Designing a minibinder against a pyridoxamine 5'-phosphate oxidase N-terminal domain protein

A surface that mixes leucine, methionine and phenylalanine with serine, glutamine and aspartate makes competing demands. Covering its nonpolar groups is favorable, but stripping water from its polar groups has a cost. Here a 93-residue helical minibinder faces such a site on a pyridoxamine 5'-phosphate oxidase N-terminal domain-containing protein from Sphaerotilaceae. Every structure and outcome below is computed, and none is measured.

Target sequence, possibly a single domain: MSADLHLSKSDRDLLALFVGRHVASLGTLDEAGLPALSMVPFAVLIEAVGDSAGDSTGDSAGEVALVLHVSELAAHTRQMRREPRVALLVVAGDDAADTPQALPRVSLSATAVFLDAGTVGHAQARASYLARFPQSELMTQLPDFQFVALRPTAVRHVAGFGAALSVDPADLARVLRAAA

Starting binder: GEEEKKEYLDVARRVFEEVPEEEIRRVLKEWGYTDELIDVGLPVVREVLGKAEKGEEPNESYVLVVIKLALILIVSLGLNVPPDTVEAMKDLF

Here is the predicted structure of the unmutated complex.
């Protein structure tokens, strides 16, 4: 048990979405620049500072990402390679509220980073993904699947009716670390 | 659901029956599969397809691998599978 020193009710609701929902809607751009949607399973990754192969900042004490495991055959994989700026939506189940406007949800803008096999970041992403989806172990060994880290750049959380706010990516990281 | 799973396994069965093993291996190596992985994977394909023919329930994770390998062959070799079926199979991944 962790003493969640700085988790508000809103923070707990936000955490509950990422812990309780295992799939999200992913928004990408197709070749013509038109929006495309797909459904993706995801896990939460806490990246280690200084060990990440893709660490271009170097001054954060660990970063938070959403990990996807995507097929080379899927359109969203090619789309993210061409245009890594993506959107992601996590929504509670239909029965979580009496009206659609009150459904808990979080919208993310993120940058997609493909993780190179043999790096610490790849190994960490694989471990986090398999902790959530242990049935995928065989699939994660196939060379035509890739791990992608979605690094948040903007977060909008709606906890319920009239309870909407922007969440700094650093605050999202703090909230998600509380579950780790 | 169950009916789509049976349909996709039927497609996979026809693919693995029609494509010679040496061509299967060549295509999979082009996609980065090692000889060791292929040597493990092809018996899994035979087991899953054999269980499906007998009406037995194959391991779900193995079913997805078989469908994935069939898709690689379909796309790489331009096999004659209805485009809507190919897209539906891709949606599993």
């Amino acid at each position: 048990m962790s003493a969640d020193l700085h988790l508000s009710k809103s923070d707990r609701d936000l955490l509950a979405l990422f812990v309780g929902r295992h799939v999200a809607s992913l928004g990408t751009l197709d070749e013509a620049g038109l929006p495309a949607l797909s459904m993706v399973p995801f896990a939460v990754l806490i990246e280690a500072v200084g060990d990440s192969a893709g660490d271009s900042t170097g001054d954060s004490a660990g970063e938070v990402a959403l990990v996807l495991h995507v097929s080379e055959l899927a359109a969203h994989t090619r789309q993210m390679r061409r245009e890594p700026r993506v959107a992601l939506l996590v929504v509670a189940g239909d029965d979580a509220a009496d009206t659609p406007q009150a459904l808990p949800r979080v919208s993310l803008s993120a940058t997609a980073v493909f993780l190179d096999a043999g790096t610490v970041g790849h190994a960490q992403a694989r471990a986090s993904y398999l902790a959530r989806f242990p049935q995928s172990e065989l699939m994660t060994q196939l060379p035509d699947f890739q791990f992608v880290a979605l690094r948040p750049t903007a977060v909008r959380h709606v906890a319920g009716f009239g309870a909407a706010l922007s969440v700094d990516p650093a605050d999202l990281a703090r909230v998600l670390r509380a579950a780790a | 659901g169950e009916e789509e799973k049976k349909e996709y396994l039927d497609v996979a069965r026809r693919v693995f029956e029609e494509v010679p093993e040496e061509e299967i291996r060549r295509v999979l190596k082009e996609w980065g599969y090692t000889d060791e992985l292929i040597d493990v994977g092809l018996p899994v394909v035979r087991e899953v397809l054999g269980k499906a023919e007998k009406g037995e329930e194959p391991n779900e994770s193995y079913v997805l691998v078989v469908i994935k390998l069939a898709l690689i062959l379909i796309v790489s070799l331009g096999l004659n599978v209805p485009p809507d079926t190919v897209e539906a199979m891709k949606d599993l991944f």

The site includes the target's S71, L73 and H76, along with a stretch from Q135 to F145. All mutations are in the binder. Each variant is made from, and compared with, the best design so far, called the incumbent.

Problem. What happens on changing W to Y at position 31, in helix 2?

Solution. The variant is level with the incumbent by the score and is set aside. W31 rests against the target's L73 and D144, whereas the smaller tyrosine only grazes P143 and D144. The binder's K68 also loses contact with L73. These losses apparently matter little.

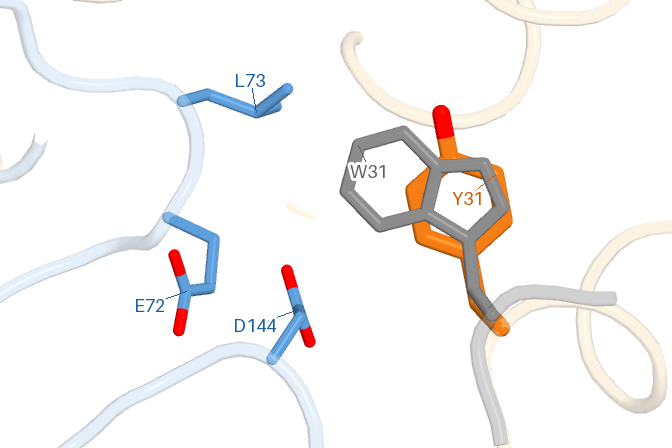
W to Y at position 31 near the target's E72, L73 and D144, with the old side chain gray, the new one orange and target residues blue. Each close-up shows one of several predicted models, with close polar atoms joined by dashes; the text counts only contacts that most of the models share.

Problem. How does M in place of Y at position 62, in helix 4, compare?

Solution. The score hardly separates them, so tyrosine stays. Its ring lies against the target's L138, which methionine only brushes. Close packing from this position seems dispensable.

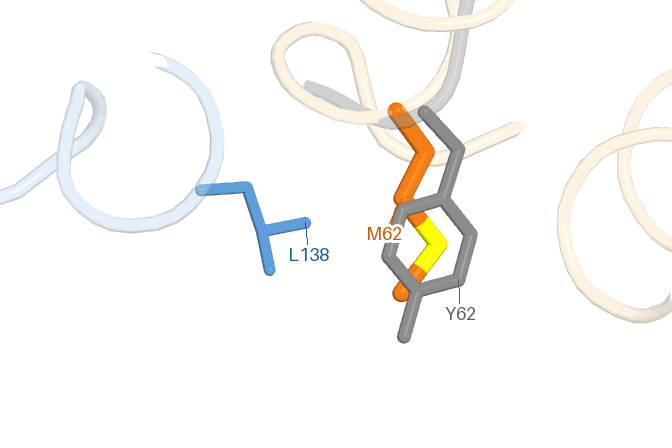
Y to M at position 62, with the target's L138.

Problem. What follows from K to R at position 90, in helix 5?

Solution. The result is a tie, and lysine remains. K90 scarcely reaches the target's L73. Arginine hydrogen-bonds to that residue's backbone but brings its positive charge near the target's R78, while the binder's Y33 loses contact with L142. Gain and costs may cancel.

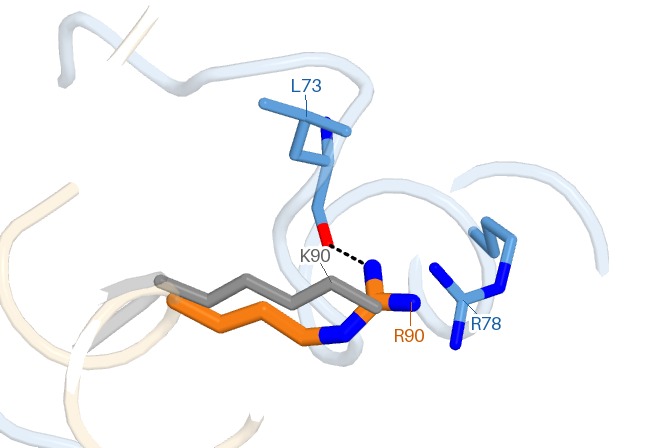
K to R at position 90, with the target's L73 and R78.

Problem. Does F to Y at position 93, the binder's C-terminal residue, make a difference?

Solution. By the score it makes little, and phenylalanine is retained. F93 contacts the target's S71, M139 and F145. Tyrosine keeps the last two, and the binder's V65 picks up L142. Either ring appears able to cover this nonpolar patch.

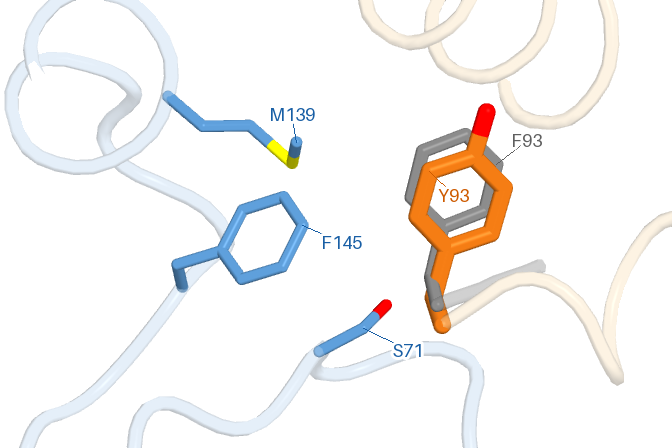
F to Y at position 93, with the target's S71, M139 and F145.

Problem. What is the effect of Y to D at position 33, in the loop after helix 2?

Solution. This variant is far inferior by the score. Y33 lies across the target's L142, P143 and D144 and hydrogen-bonds to D144. With aspartate, the binder cannot be placed reliably, so the explanation is an inference: a broad ring is gone, and a negative charge would face another.

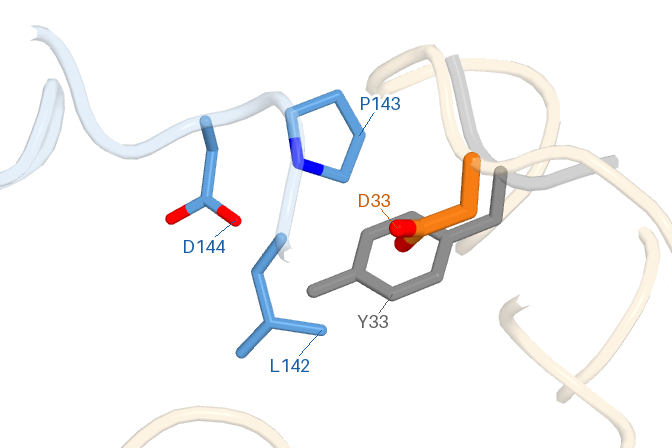
Y to D at position 33, with the target's L142, P143 and D144.

Problem. How does the design respond to Y to K at position 62?

Solution. Its standing is essentially unchanged, and the incumbent holds. Like methionine, lysine makes only glancing contact with the target's L138, where tyrosine packs. Tolerance of both suggests a peripheral position, where a charged tip can stay in water.

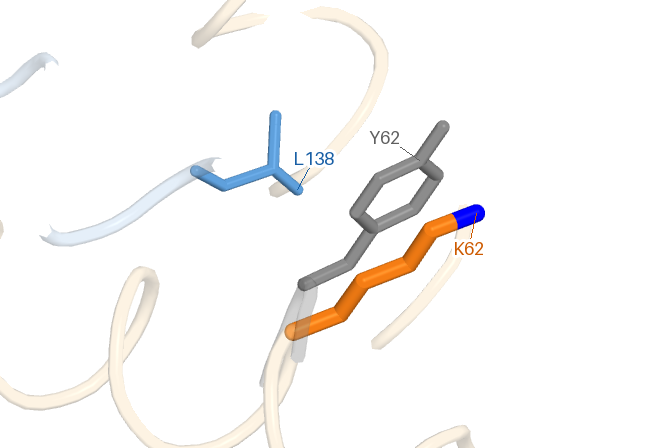
Y to K at position 62, with the target's L138.

Problem. What comes of combining L to M at position 37, in helix 3, with K to I at position 68, in helix 4?

Solution. The pair is superior by the score, and both mutations enter the incumbent. L37 only skims the target's Q141 and P143, while methionine settles on P143. K68 has a hydrogen bond to the target's S71, a salt bridge with D144, and packing against L73, D144 and F145. Isoleucine keeps just the packing on L73 and F145. Lysine's polar bonds may not repay the cost of shedding water between nonpolar neighbors, but this variant alone cannot apportion the credit.

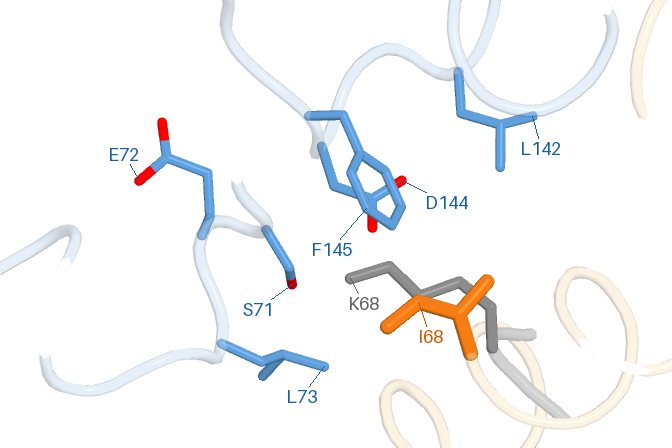
K to I at position 68, with target residues including S71, L73, D144 and F145.

Problem. Where does K to Y at position 90 leave the design?

Solution. It is inferior by the score, so lysine stays. Tyrosine packs against the target's L73, which lysine hardly reaches. That added contact does not explain the decline, though a large, rigid ring may fit awkwardly here.

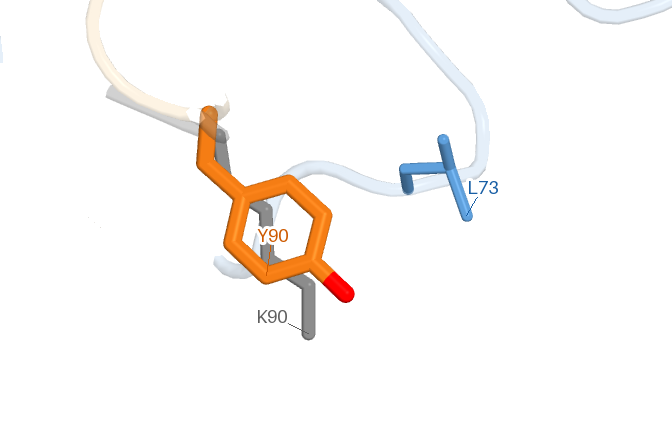
K to Y at position 90, with the target's L73.

Problem. How do V to M at position 75, in helix 4, and K to E at position 90 fare together?

Solution. The score marks the pair as inferior, and neither is kept. Methionine lies against the target's L73 as valine does, and glutamate is as marginal a neighbor of L73 as lysine. The contacts reveal neither the cause nor the mutation responsible.

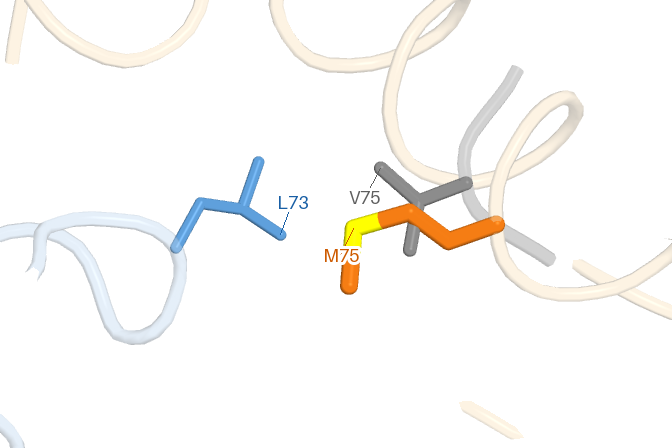
V to M at position 75, with the target's L73.

Problem. What happens with M to L at position 37, restoring the original residue?

Solution. The variant is superior by the score and becomes the incumbent. Methionine contacts the target's P143, while leucine now packs on Q141 and L142. The binder's S61 gains packing on Q135, and the backbone of its F93 hydrogen-bonds to the target's H76, suggesting a small shift in seating. The design now differs from the start only by I68, so that mutation is an improvement in its own right.

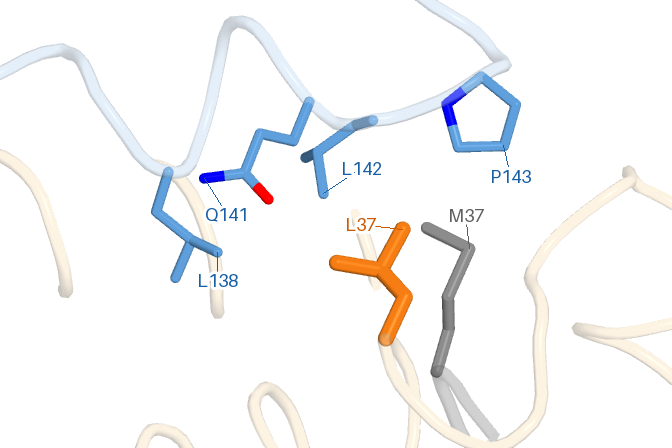
M to L at position 37, with the target's L138, Q141, L142 and P143.

Problem. How does K to I at position 90 compare?

Solution. Isoleucine is superior by the score and is carried forward. It turns lysine's faint touch on the target's L73 into real packing. Since tyrosine also packs there yet is inferior, and arginine only ties, the likely advantage is a compact, nonpolar shape that fits against leucine.

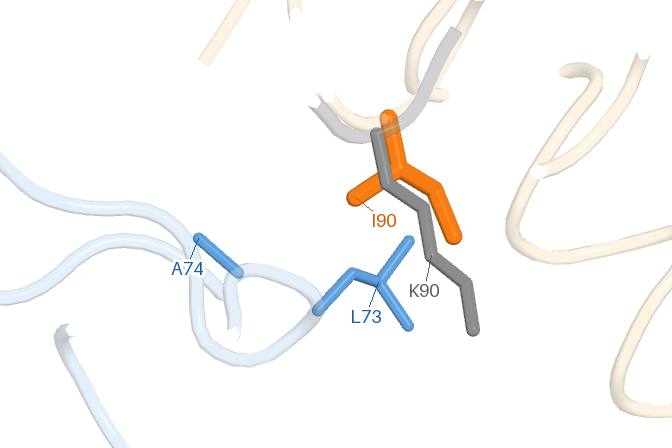
K to I at position 90, with the target's L73 and A74.

Problem. What results from V to T at position 40, in helix 3, together with F to M at position 93?

Solution. By the score the combination is inferior, and it is dropped. Valine and threonine both just brush the target's L138. M93 keeps the contact with the target's S71 but gives up M139 and F145, although the binder's I68 gains M139 and L142. Loss of the ring is a plausible cause, given that tyrosine is tolerated, but neither mutation is tested alone.

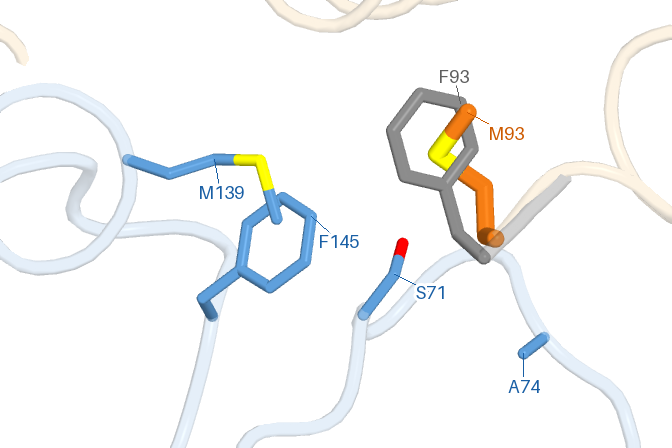
F to M at position 93, with the target's S71, A74, M139 and F145.

Problem. What does G to L at position 41, in helix 3, do?

Solution. It yields a design superior by the score, which takes over as incumbent. Glycine has no lasting contact with the target, whereas leucine reaches both L138 and L142. The binder's L37 lets go of L142, and its F93 of M139. Leucine probably fills a vacant nonpolar space, and it also generally favors a helix more than glycine does.

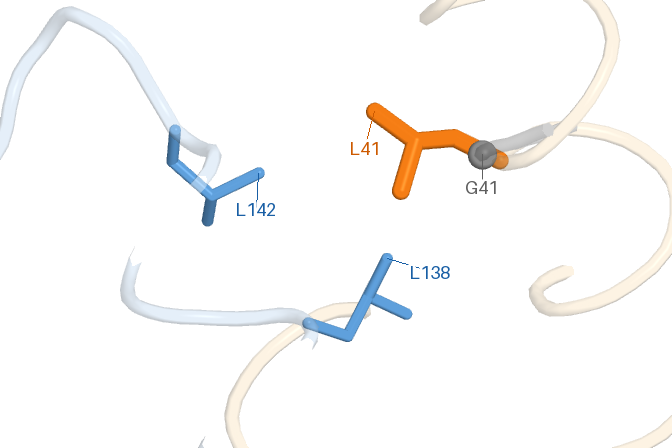
G to L at position 41, with the target's L138 and L142.

Problem. How does L to H at position 37 turn out?

Solution. Histidine is inferior by a wide margin, and leucine stays. L37 rests on the target's Q141, while histidine lies on P143 instead. Methionine also favors P143 and trails leucine, so leucine's shape may seat this helix better. Histidine's polar ring could add a further penalty.

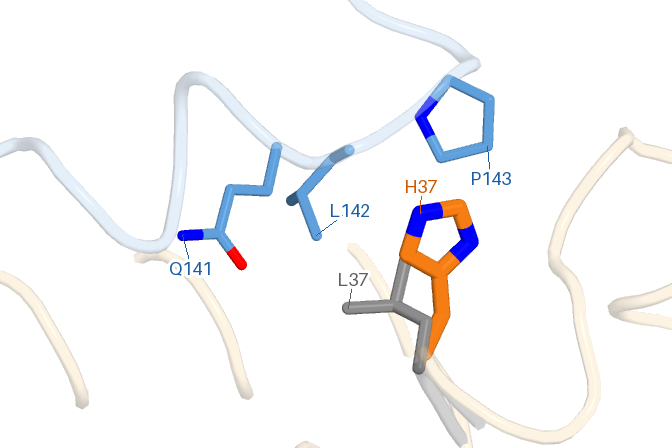
L to H at position 37, with the target's Q141, L142 and P143.

Problem. What is the consequence of L to R at position 41?

Solution. The score puts the variant far below the incumbent. Arginine exchanges packing on the target's L138 and L142 for a hydrogen bond to Q141. The binder's F93 regains M139, but its L37, V44 and S61 lose their packing on Q141, L138 and Q135, respectively. A long, charged side chain between two leucines seems to unsettle the surrounding interface.

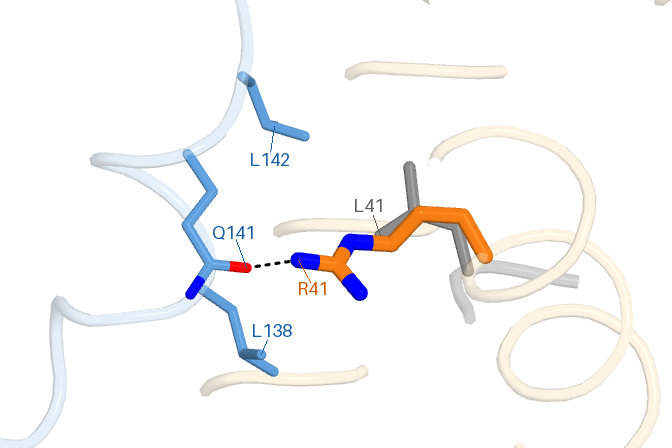
L to R at position 41, with the target's L138, Q141 and L142.

Problem. What does V to Q at position 40 bring?

Solution. The two designs are comparable by the score, and valine is kept. Valine grazes the target's L138, and glutamine grazes both L138 and Q141. Neither engages firmly, which suggests a position at the rim.

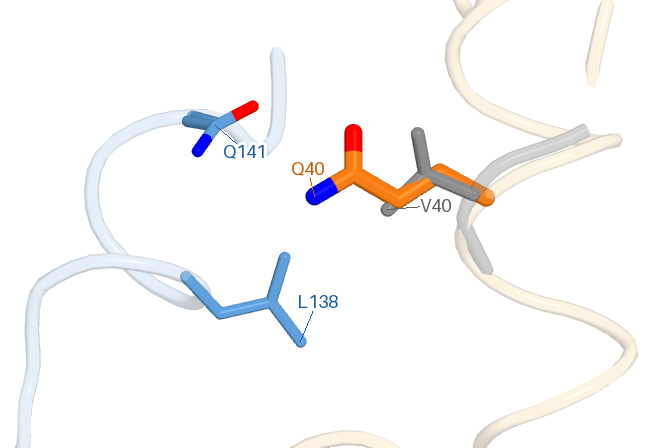
V to Q at position 40, with the target's L138 and Q141.

Problem. How does the design fare with Y to M at position 33?

Solution. Methionine proves inferior by the score and is rejected. It retains the target's P143 but loses tyrosine's packing on L142 and D144 and the hydrogen bond to D144. Together with the aspartate result, this suggests a need for a broad ring with a hydrogen-bond donor, though the two features are not tested separately.

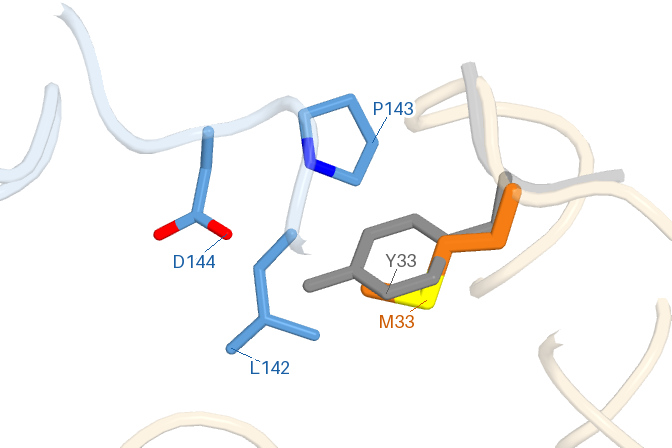
Y to M at position 33, with the target's L142, P143 and D144.

Problem. What follows from I to R at position 68?

Solution. Arginine is inferior by the score, so isoleucine remains. In this incumbent, I68 packs on the target's F145. Arginine keeps that contact and adds L73, hydrogen bonds to S71 and the D144 backbone, and a salt bridge with D144. Meanwhile, the binder's F93 loses its backbone hydrogen bond to H76. As with lysine, burying the charge may cost more than its bonds return.

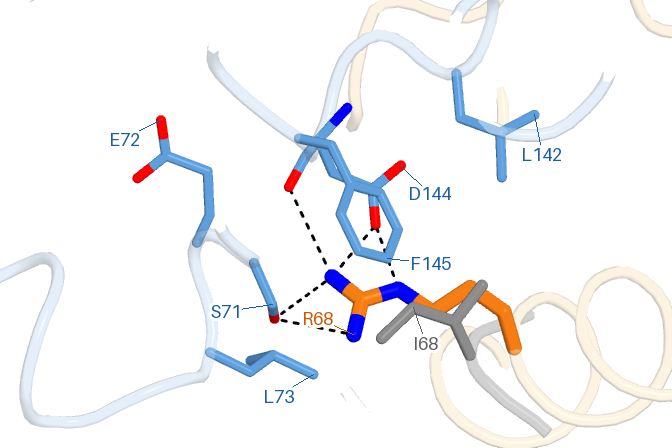
I to R at position 68, with target residues including S71, L73, D144 and F145.

The best design carries G to L at position 41, K to I at position 68 and K to I at position 90. It is far superior to the start by the score, and its interface is predicted with confidence.

Final binder: GEEEKKEYLDVARRVFEEVPEEEIRRVLKEWGYTDELIDVLLPVVREVLGKAEKGEEPNESYVLVVIILALILIVSLGLNVPPDTVEAMIDLF

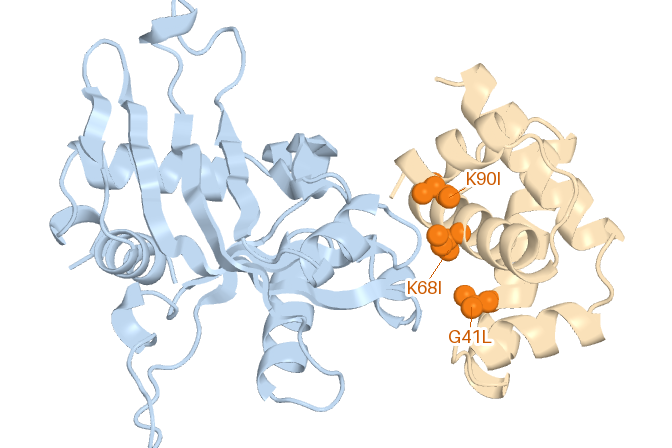
The whole final complex, with the target pale blue, the binder pale orange and side chains that differ from the start as orange spheres.

The predictions favor covering this target's nonpolar patches with aliphatic side chains of fitting size: leucine at binder position 41 against L138 and L142, isoleucine at 68 against F145, and isoleucine at 90 against L73. They also favor leucine at 37 beside the target's Q141, and tyrosine at 33 spanning L142 to D144 with a hydrogen bond to D144. At 93, either phenylalanine or tyrosine appears to suit the target's F145.

The binder's W31, V44, S61, L64, V65 and L71 complete the modelled interface, though only W31 is varied among them. Positions 31, 40 and 62 tolerate the single mutations tried.

The predictions argue against aspartate or methionine at 33, histidine or methionine at 37, tyrosine at 90, arginine at 41, and lysine or arginine at 68, even when these offer a salt bridge. At this site, well-fitted nonpolar packing is expected to do more for binding than added charged contacts.